Substitutions in an antibody Fv designed against a Mesorhizobium DUF6074 protein

The target is a DUF6074 family protein from Mesorhizobium, possibly a single domain of it: MSVSAFPVSRELSSVRIVADAIARLPNDEAAVLWDETAKHLLSVAIERGHDTDRARTEVVRFFDAVQRMRTTVSSK

The starting Fv, its heavy (HC) and light (LC) chains each numbered sequentially, is: VH: QVQLVQSGAEVKKPGASVKVSCKASGYTFTDYYIHWVRQAPGQGLEWMGWINPKSGKTNFAQIFQGRVTLTRDTSISTAYMDLNRLKSDDTAVYYCARDLLTSDDNGDYAMDVWGAGTTVTVSS VL: DIQMTQSPSSLSASVGDRVTITCQASQDVFGFLNWYQQQPGKAPKLLIYDARTLQTGVPSRFSGSGSGTDFTFTISSLQPEDIGTYYCQQSFDKSTFGGGTKLEIK

The two are predicted to dock like this:
């Protein structure tokens, strides 16, 4: 068990990696990646000692950051 | 054979409490969360909460917070749902159900094995 | 709390028809979306989990799709034994069922 509860949403390199992968994929594969990434991040947050509410909040913040990165790239 | 066997029908007056049991067999009881779901006559399904039988940890729908207590006895592989301060609109069939994933995972997931339900009738 | 809006509340279809039921969540549930069938007098039965994964033993005429907040359940060719009420359920943040769709054969 992790003794440190670092927020998953603050890993900017992971946000960029996911945003880039989503941009390269067809919509149906992108949706699968989106959902599988969320499931994985939720498991990681629980392993790091976040309670369920905190873990969900971190997942939401992560994907808010991914979405912001996607809309910025798309507008260019 | 994986099975959940629930206690029999209950008739209660308003203000009383009810305790429904759910005995598991055919699998390792402590490995899977148990959910509780109710269904009022002619109505849809309503999730009440879950219990992790390994740790005893619980989680509840907001509307049941403070009225429902979920417990278990691991020595007899049995989960319990207590609902207090009963009202007539608590009349429903109460189901227990096993989570699809193991208790080492997030236990708020799909429900793959269901009990047959316990009818609780609340009337004056 | 995440609200689940299920449509339609009831529908009537003929054997062989394609049937579509939808669920909309009040926020992204990240594919934590499950589908159940409840036949009269019986407990619910899990059909699909993770939005699109068919449960073991469930016929392939049943399928699920969708992402984000919008999810669809499809029966490709309706059979007489498919009558009952269908429920979606989100399991991302606590659990919430949709209001149900009663399916009848005409």

Nothing here comes from a binding experiment; every structure and outcome is a computed prediction.

(1) The first mutant combines LC Asp28Thr and LC Phe32Asn, both in CDR-L1, and ranks far worse than the parent sequence, here the starting design. In the parent, LC Asp28 hydrogen-bonds to target Trp34 but lies near the like charge of target Asp35, while LC Phe32 rests against target Lys39 and Leu42. The mutant cannot be placed reliably on the target, so its contacts are unknown. Threonine removes a possible repulsion, but a small amide is probably a poor replacement for a ring covering nonpolar surface.

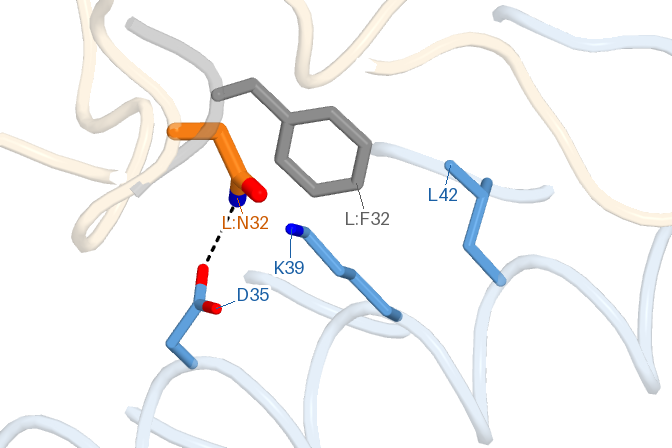
LC Phe32Asn beside target Asp35, Lys39 and Leu42, with the old side chain gray, the new one orange and target residues blue. In every panel, a dashed line is a polar contact in that particular model; some don't hold up in repeat predictions, and the text doesn't count them.

(2) HC Asp108Glu, HC Tyr109Ala, LC Gly31Ile and LC Phe32Leu together rank far worse, and no dependable complex emerges. The two CDR-H3 residues only graze target Arg56 and Lys39, respectively, in the parent. LC Gly31, however, hydrogen-bonds through its backbone to target Asp35, and a branched side chain could obstruct that close approach. Leucine keeps LC 32 hydrophobic but gives up the flat aromatic face.

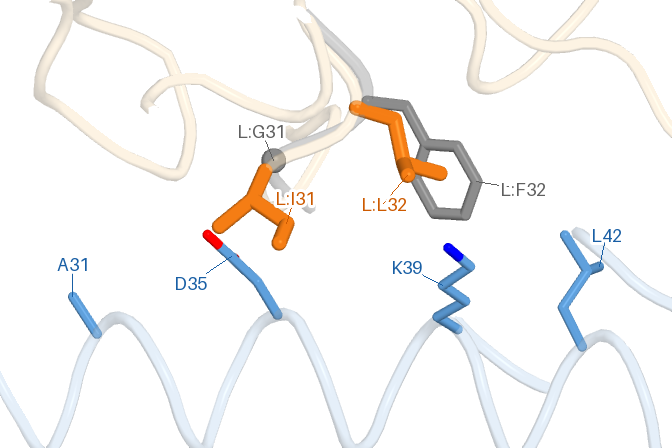
LC Gly31Ile and Phe32Leu, overlaid on the parent complex near target Asp35, Lys39 and Leu42.

(3) With HC Asn106Asp, LC Phe30Tyr, LC Phe92Tyr and LC Asp93Tyr, the design ranks far worse and has no well-defined position. In the parent, LC Phe30 nestles among target Trp34, Ala38, Val59 and Phe63. In CDR-L3, Phe92 lies against target Arg56, Val59 and Val60 and makes a backbone hydrogen bond to Arg56, with which LC Asp93 forms a salt bridge. The substitutions remove that charge pair, bring hydroxyls to largely nonpolar sites and add a charge where HC Asn106 meets target Leu42. Any of these could be costly.

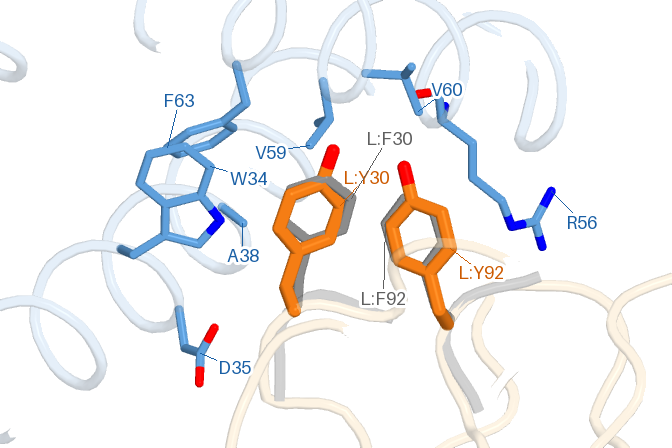
LC Phe30Tyr and Phe92Tyr, overlaid on the parent complex near target Trp34, Arg56, Val59 and Phe63.

(4) The mutant carrying HC Asn106Asp, LC Gly31Ser, LC Phe32Val and LC Lys94Arg ranks far worse, with no trustworthy placement. LC Lys94 only brushes target Arg56, and arginine preserves its charge. Likelier causes are the short valine, which may not span target Lys39 and Leu42, and the side chain added at LC 31, although the charge at HC 106 could contribute.

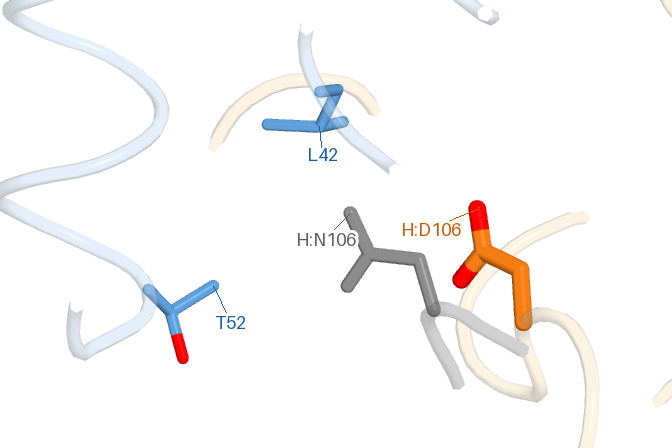
HC Asn106Asp, overlaid on the parent complex near target Leu42 and Thr52.

(5) Substituting HC Asp108Ala, LC Phe30Thr, LC Gly31Ala and LC Phe32Lys gives a mutant that ranks far worse. Its binding geometry is unresolved. Both CDR-L1 rings are gone: threonine is probably too small for the hydrophobic site around target Val59 and Phe63, and lysine brings a positive charge toward target Lys39.

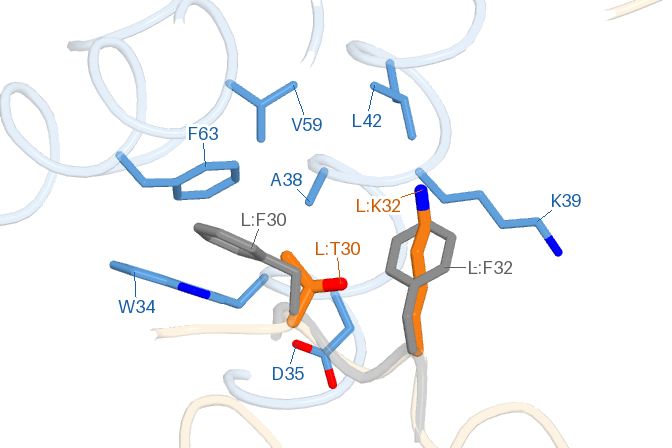
LC Phe30Thr and Phe32Lys, overlaid on the parent complex near target Trp34, Lys39, Leu42 and Phe63.

(6) LC Phe30Leu, Phe32Tyr, Asp50Arg and Arg52Gln rank far worse as a set, leaving the complex uncertain. The parent's CDR-L2 complements the target's charges, with LC Asp50 salt-bridged to Lys39 and LC Arg52 to Asp35; the arginine also leans on target Val32. Reversing one charge and neutralizing the other removes both pairings, so the result says little about the two milder ring substitutions.

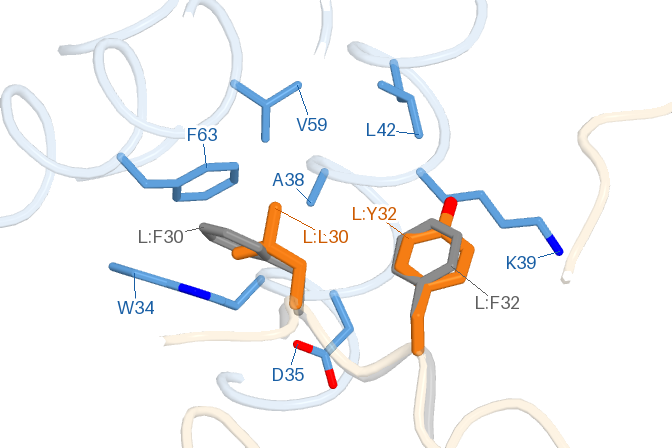
LC Phe30Leu and Phe32Tyr, overlaid on the parent complex near target Trp34, Lys39, Leu42 and Phe63.

(7) Next come HC Asn106Trp, HC Tyr109His, LC Gly31Arg and LC Asp93Glu. The mutant ranks far worse and does not settle convincingly on the target. Glutamate retains the charge that pairs with target Arg56, and arginine might seem a good partner for target Asp35. Yet LC Gly31 meets that aspartate through its backbone, and there may be no room for a long side chain. Tryptophan could likewise crowd target Leu42.

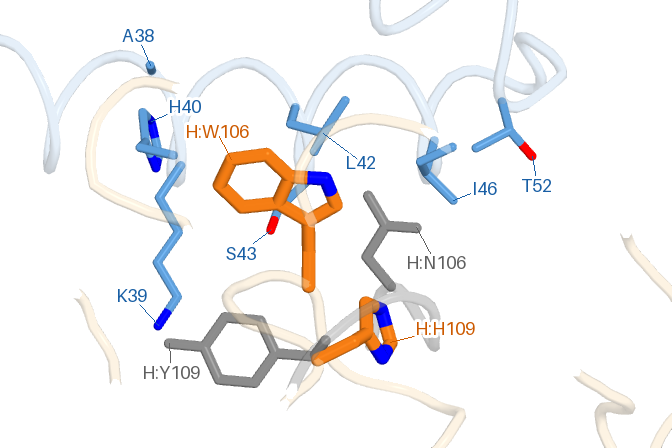
HC Asn106Trp and Tyr109His, overlaid on the parent complex near target Lys39, Leu42 and Ile46.

(8) Pairing HC Tyr109Asn with LC Gly31Asn produces a mutant that ranks far worse, without a credible bound structure. Because the tyrosine makes only glancing contact with target Lys39, suspicion falls on the glycine. Its lack of a side chain probably lets CDR-L1 lie close to the helix bearing target Asp35, or allows a backbone conformation that other residues disfavor.

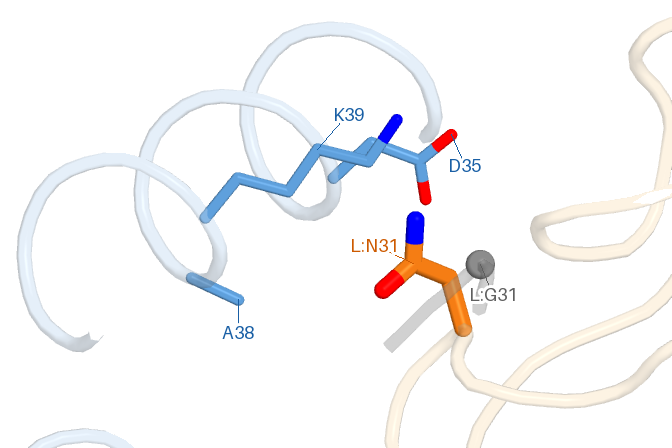
LC Gly31Asn near target Asp35, Ala38 and Lys39.

(9) LC Gly31Leu, Phe32Asn, Asp50Ser and Lys94Arg make the design rank far worse, and its placement is unreliable. Target Lys39 is deprived of both the ring of LC Phe32 and the carboxylate of LC Asp50, while leucine adds bulk near target Asp35. These effects cannot be separated. The starting design remains the parent sequence.

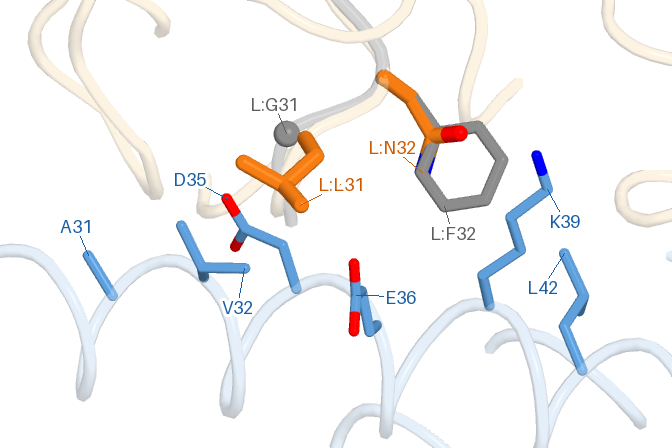
LC Phe32Asn and Gly31Leu, overlaid on the parent complex near target Asp35, Lys39 and Leu42.

(10) HC Asn106Arg and HC Gly107Ile, neighbors in CDR-H3, yield a mutant that ranks better. HC 106 gives up its packing against target Leu42 and only skims Ile46. HC 107, which had no persistent contact as glycine, now presses against target Lys39 and Leu42. Isoleucine suits the leucine and the aliphatic stem of the lysine, making it the likelier source of the gain. Both substitutions enter the parent sequence.

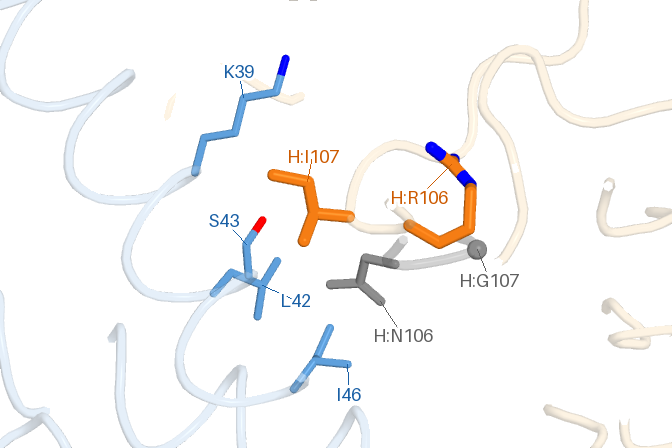
HC Gly107Ile and Asn106Arg near target Lys39, Leu42, Ser43 and Ile46, with the old binder overlaid on the new complex.

(11) Adding HC Asp105Met and HC Arg106Glu makes a mutant that ranks worse than the new parent. Neither residue at HC 105 holds a lasting contact, and HC 106 trades a faint touch on target Ile46 for one on Thr52. Such small differences do not explain the decline, and the parent is kept.

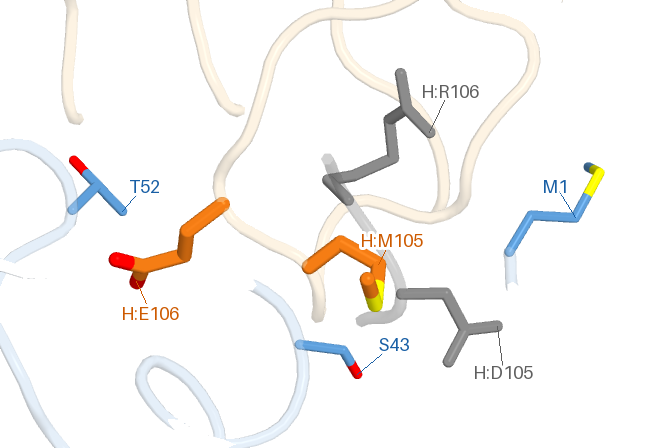
HC Arg106Glu and Asp105Met near target Ser43 and Thr52, with the old binder overlaid on the new complex.

(12) The combination of HC Tyr33Asn, HC Asp105Met, LC Asp28Glu and LC Asp50Glu ranks better. LC Glu50 keeps the salt bridge to target Lys39 and, being longer, also packs against it, although it approaches the like charge of target Glu36. HC Met105 now lightly touches target Ser43 and Ile46, and HC Ile107 gains packing on Ile46. LC Glu28 loses the hydrogen bond to target Trp34 and stays near Asp35, while HC 33, in CDR-H1, makes no stable contact in either form. The extra packing plausibly outweighs the lost bond. All four substitutions are carried forward.

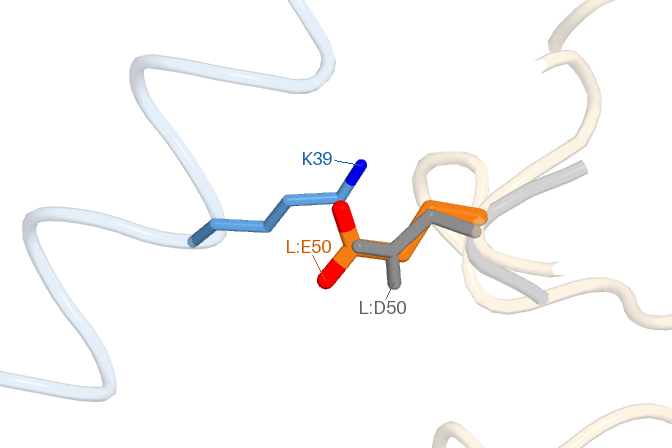
LC Asp50Glu beside target Lys39.

(13) A mutant with LC Glu50Met and LC Arg52Tyr ranks far worse, and no convincing complex is predicted. Both new side chains could offer packing, but neither can form the salt bridges to target Lys39 and Asp35. With the substitutions confined to CDR-L2, this is the clearest suggestion that at least one of those charge pairs matters.

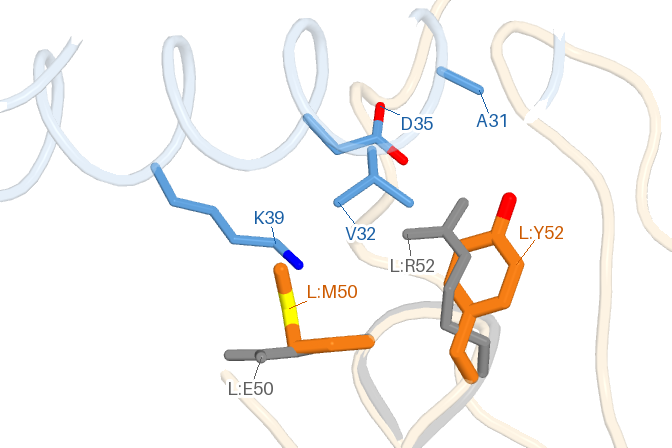
LC Glu50Met and Arg52Tyr, overlaid on the parent complex near target Val32, Asp35 and Lys39.

(14) HC Met105Leu, LC Phe30Leu, LC Gly31Ala and LC Glu50Arg leave the design ranking far worse, its position in doubt. The HC substitution is mild and peripheral. In contrast, arginine at LC 50 would face target Lys39 with a like charge, alanine may crowd target Asp35, and leucine may underfill the site of LC Phe30, which in this parent also includes target Val60.

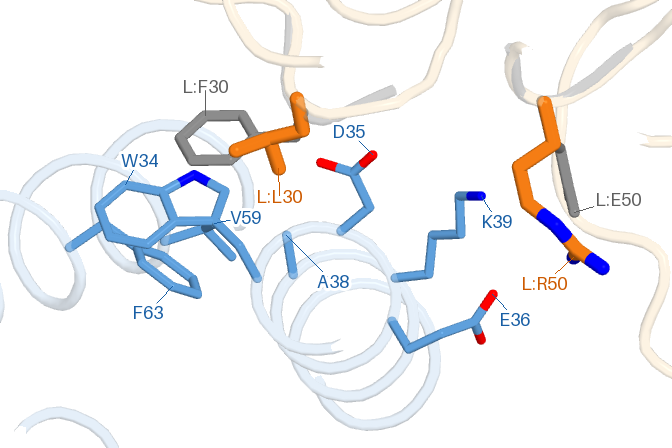
LC Phe30Leu and Glu50Arg, overlaid on the parent complex near target Trp34, Glu36, Lys39 and Phe63.

(15) With HC Ile107Phe and LC Phe30His, the mutant ranks worse. HC Phe107 keeps the isoleucine's contacts with target Leu42 and Ile46 and extends to Thr52 and Ala55, and LC Phe92 picks up target Val59. LC His30 still lies against target Ala38, Val59 and Phe63, but it loses Val60 and exchanges packing on Trp34 for a hydrogen bond. A smaller, polar ring in this hydrophobic site may cost more than is gained elsewhere, though the larger HC 107 could also be responsible. Neither substitution is retained.

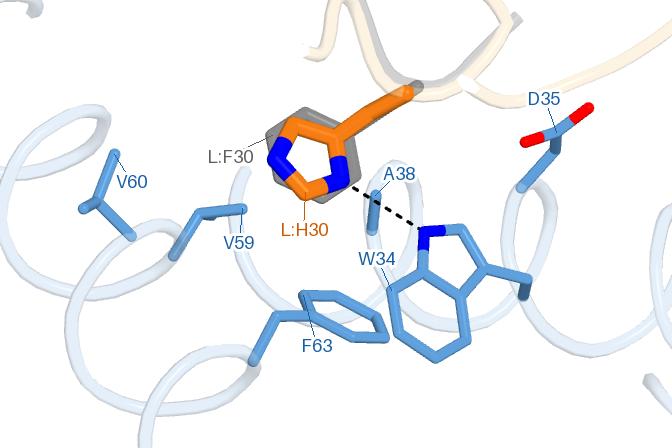
LC Phe30His among target Trp34, Ala38, Val59, Val60 and Phe63.

(16) Introducing HC Tyr109Trp, LC Phe30Tyr, LC Gly31Leu and LC Phe92Trp gives a design that ranks far worse and lacks a reliable placement. HC Tyr109 has no persistent contact in this parent, but the LC residues all meet the target, with Phe92 against Arg56 and Val60. Every substitution adds bulk, so overfilling a close-fitting surface is a reasonable inference.

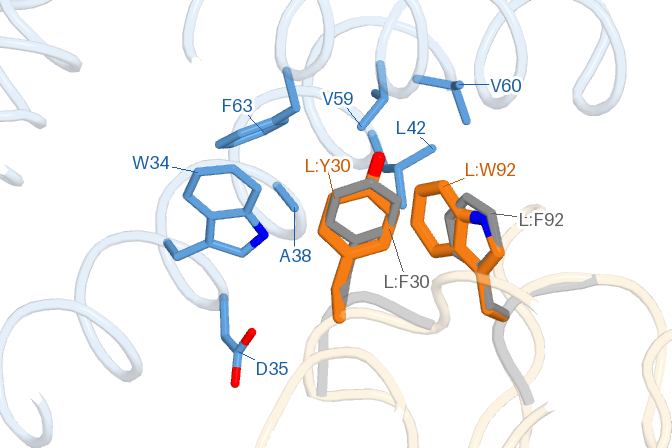
LC Phe30Tyr and Phe92Trp, overlaid on the parent complex near target Trp34, Val59, Val60 and Phe63.

(17) HC Leu101Arg, Thr102Asp, Arg106Glu and Tyr109Gly, all in CDR-H3, give a mutant that ranks better and becomes the parent sequence. Of these positions only HC 106 reaches the target, its slight contact shifting from Ile46 to Thr52. Elsewhere, HC Met105 now packs against target Ser43, and LC Glu50 no longer lies close to target Glu36. The substitutions may act indirectly by reshaping the loop. Arg106Glu, like Asp105Met, also appears in mutant 11, so neither can be judged apart from its companions.

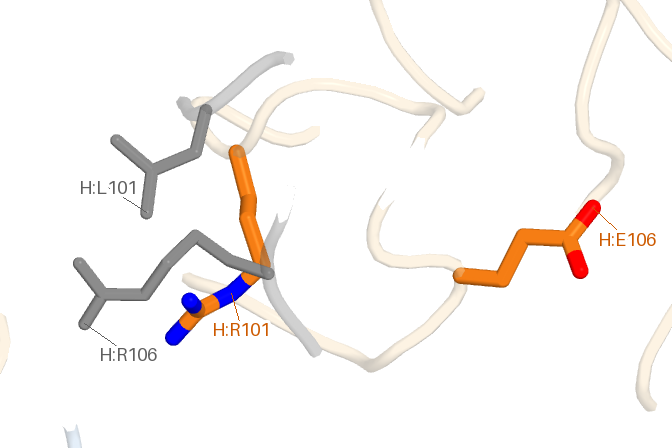
HC Arg106Glu and Leu101Arg, with the old binder overlaid on the new complex and no target residue near enough to show.

The best design is mutant 17, which ranks far better than the start, although its predicted interface is only moderately certain. It carries HC Tyr33Asn, Leu101Arg, Thr102Asp, Asp105Met, Asn106Glu, Gly107Ile and Tyr109Gly, with LC Asp28Glu and Asp50Glu.

Its sequence is: VH: QVQLVQSGAEVKKPGASVKVSCKASGYTFTDYNIHWVRQAPGQGLEWMGWINPKSGKTNFAQIFQGRVTLTRDTSISTAYMDLNRLKSDDTAVYYCARDLRDSDMEIDGAMDVWGAGTTVTVSS VL: DIQMTQSPSSLSASVGDRVTITCQASQEVFGFLNWYQQQPGKAPKLLIYEARTLQTGVPSRFSGSGSGTDFTFTISSLQPEDIGTYYCQQSFDKSTFGGGTKLEIK

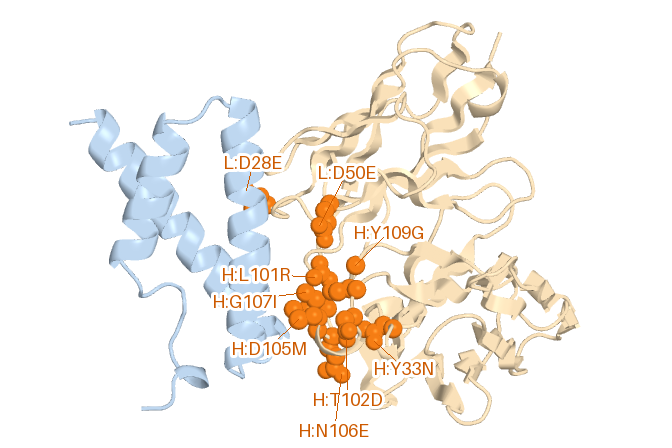
The whole final complex, with the target pale blue, the binder pale orange and side chains that differ from the start as orange spheres.

Against this helical surface, the predictions favor a conserved light-chain core. They favor phenylalanine at LC 30 for target Trp34, Ala38, Val59, Val60 and Phe63, at LC 32 for Lys39 and Leu42, and at LC 92 for Arg56 and Val60, with glycine at LC 31 bringing the backbone to Asp35. Around these, they favor complementary charges: an acid at LC 50 for target Lys39, arginine at LC 52 for Asp35, and aspartate at LC 93 for Arg56, despite the nearby target Asp53.

The room for predicted gains lies mainly in CDR-H3, where hydrophobic Met105 and Ile107 cover target Leu42, Ser43, Ile46 and Thr52, while HC 106 accommodates either charge. The predictions argue against any side chain at LC 31, against shrinking, enlarging or adding polarity to the three LC phenylalanines, and against removing or reversing the paired charges. Since no mutant isolates a single substitution, these preferences are inferences from recurring patterns.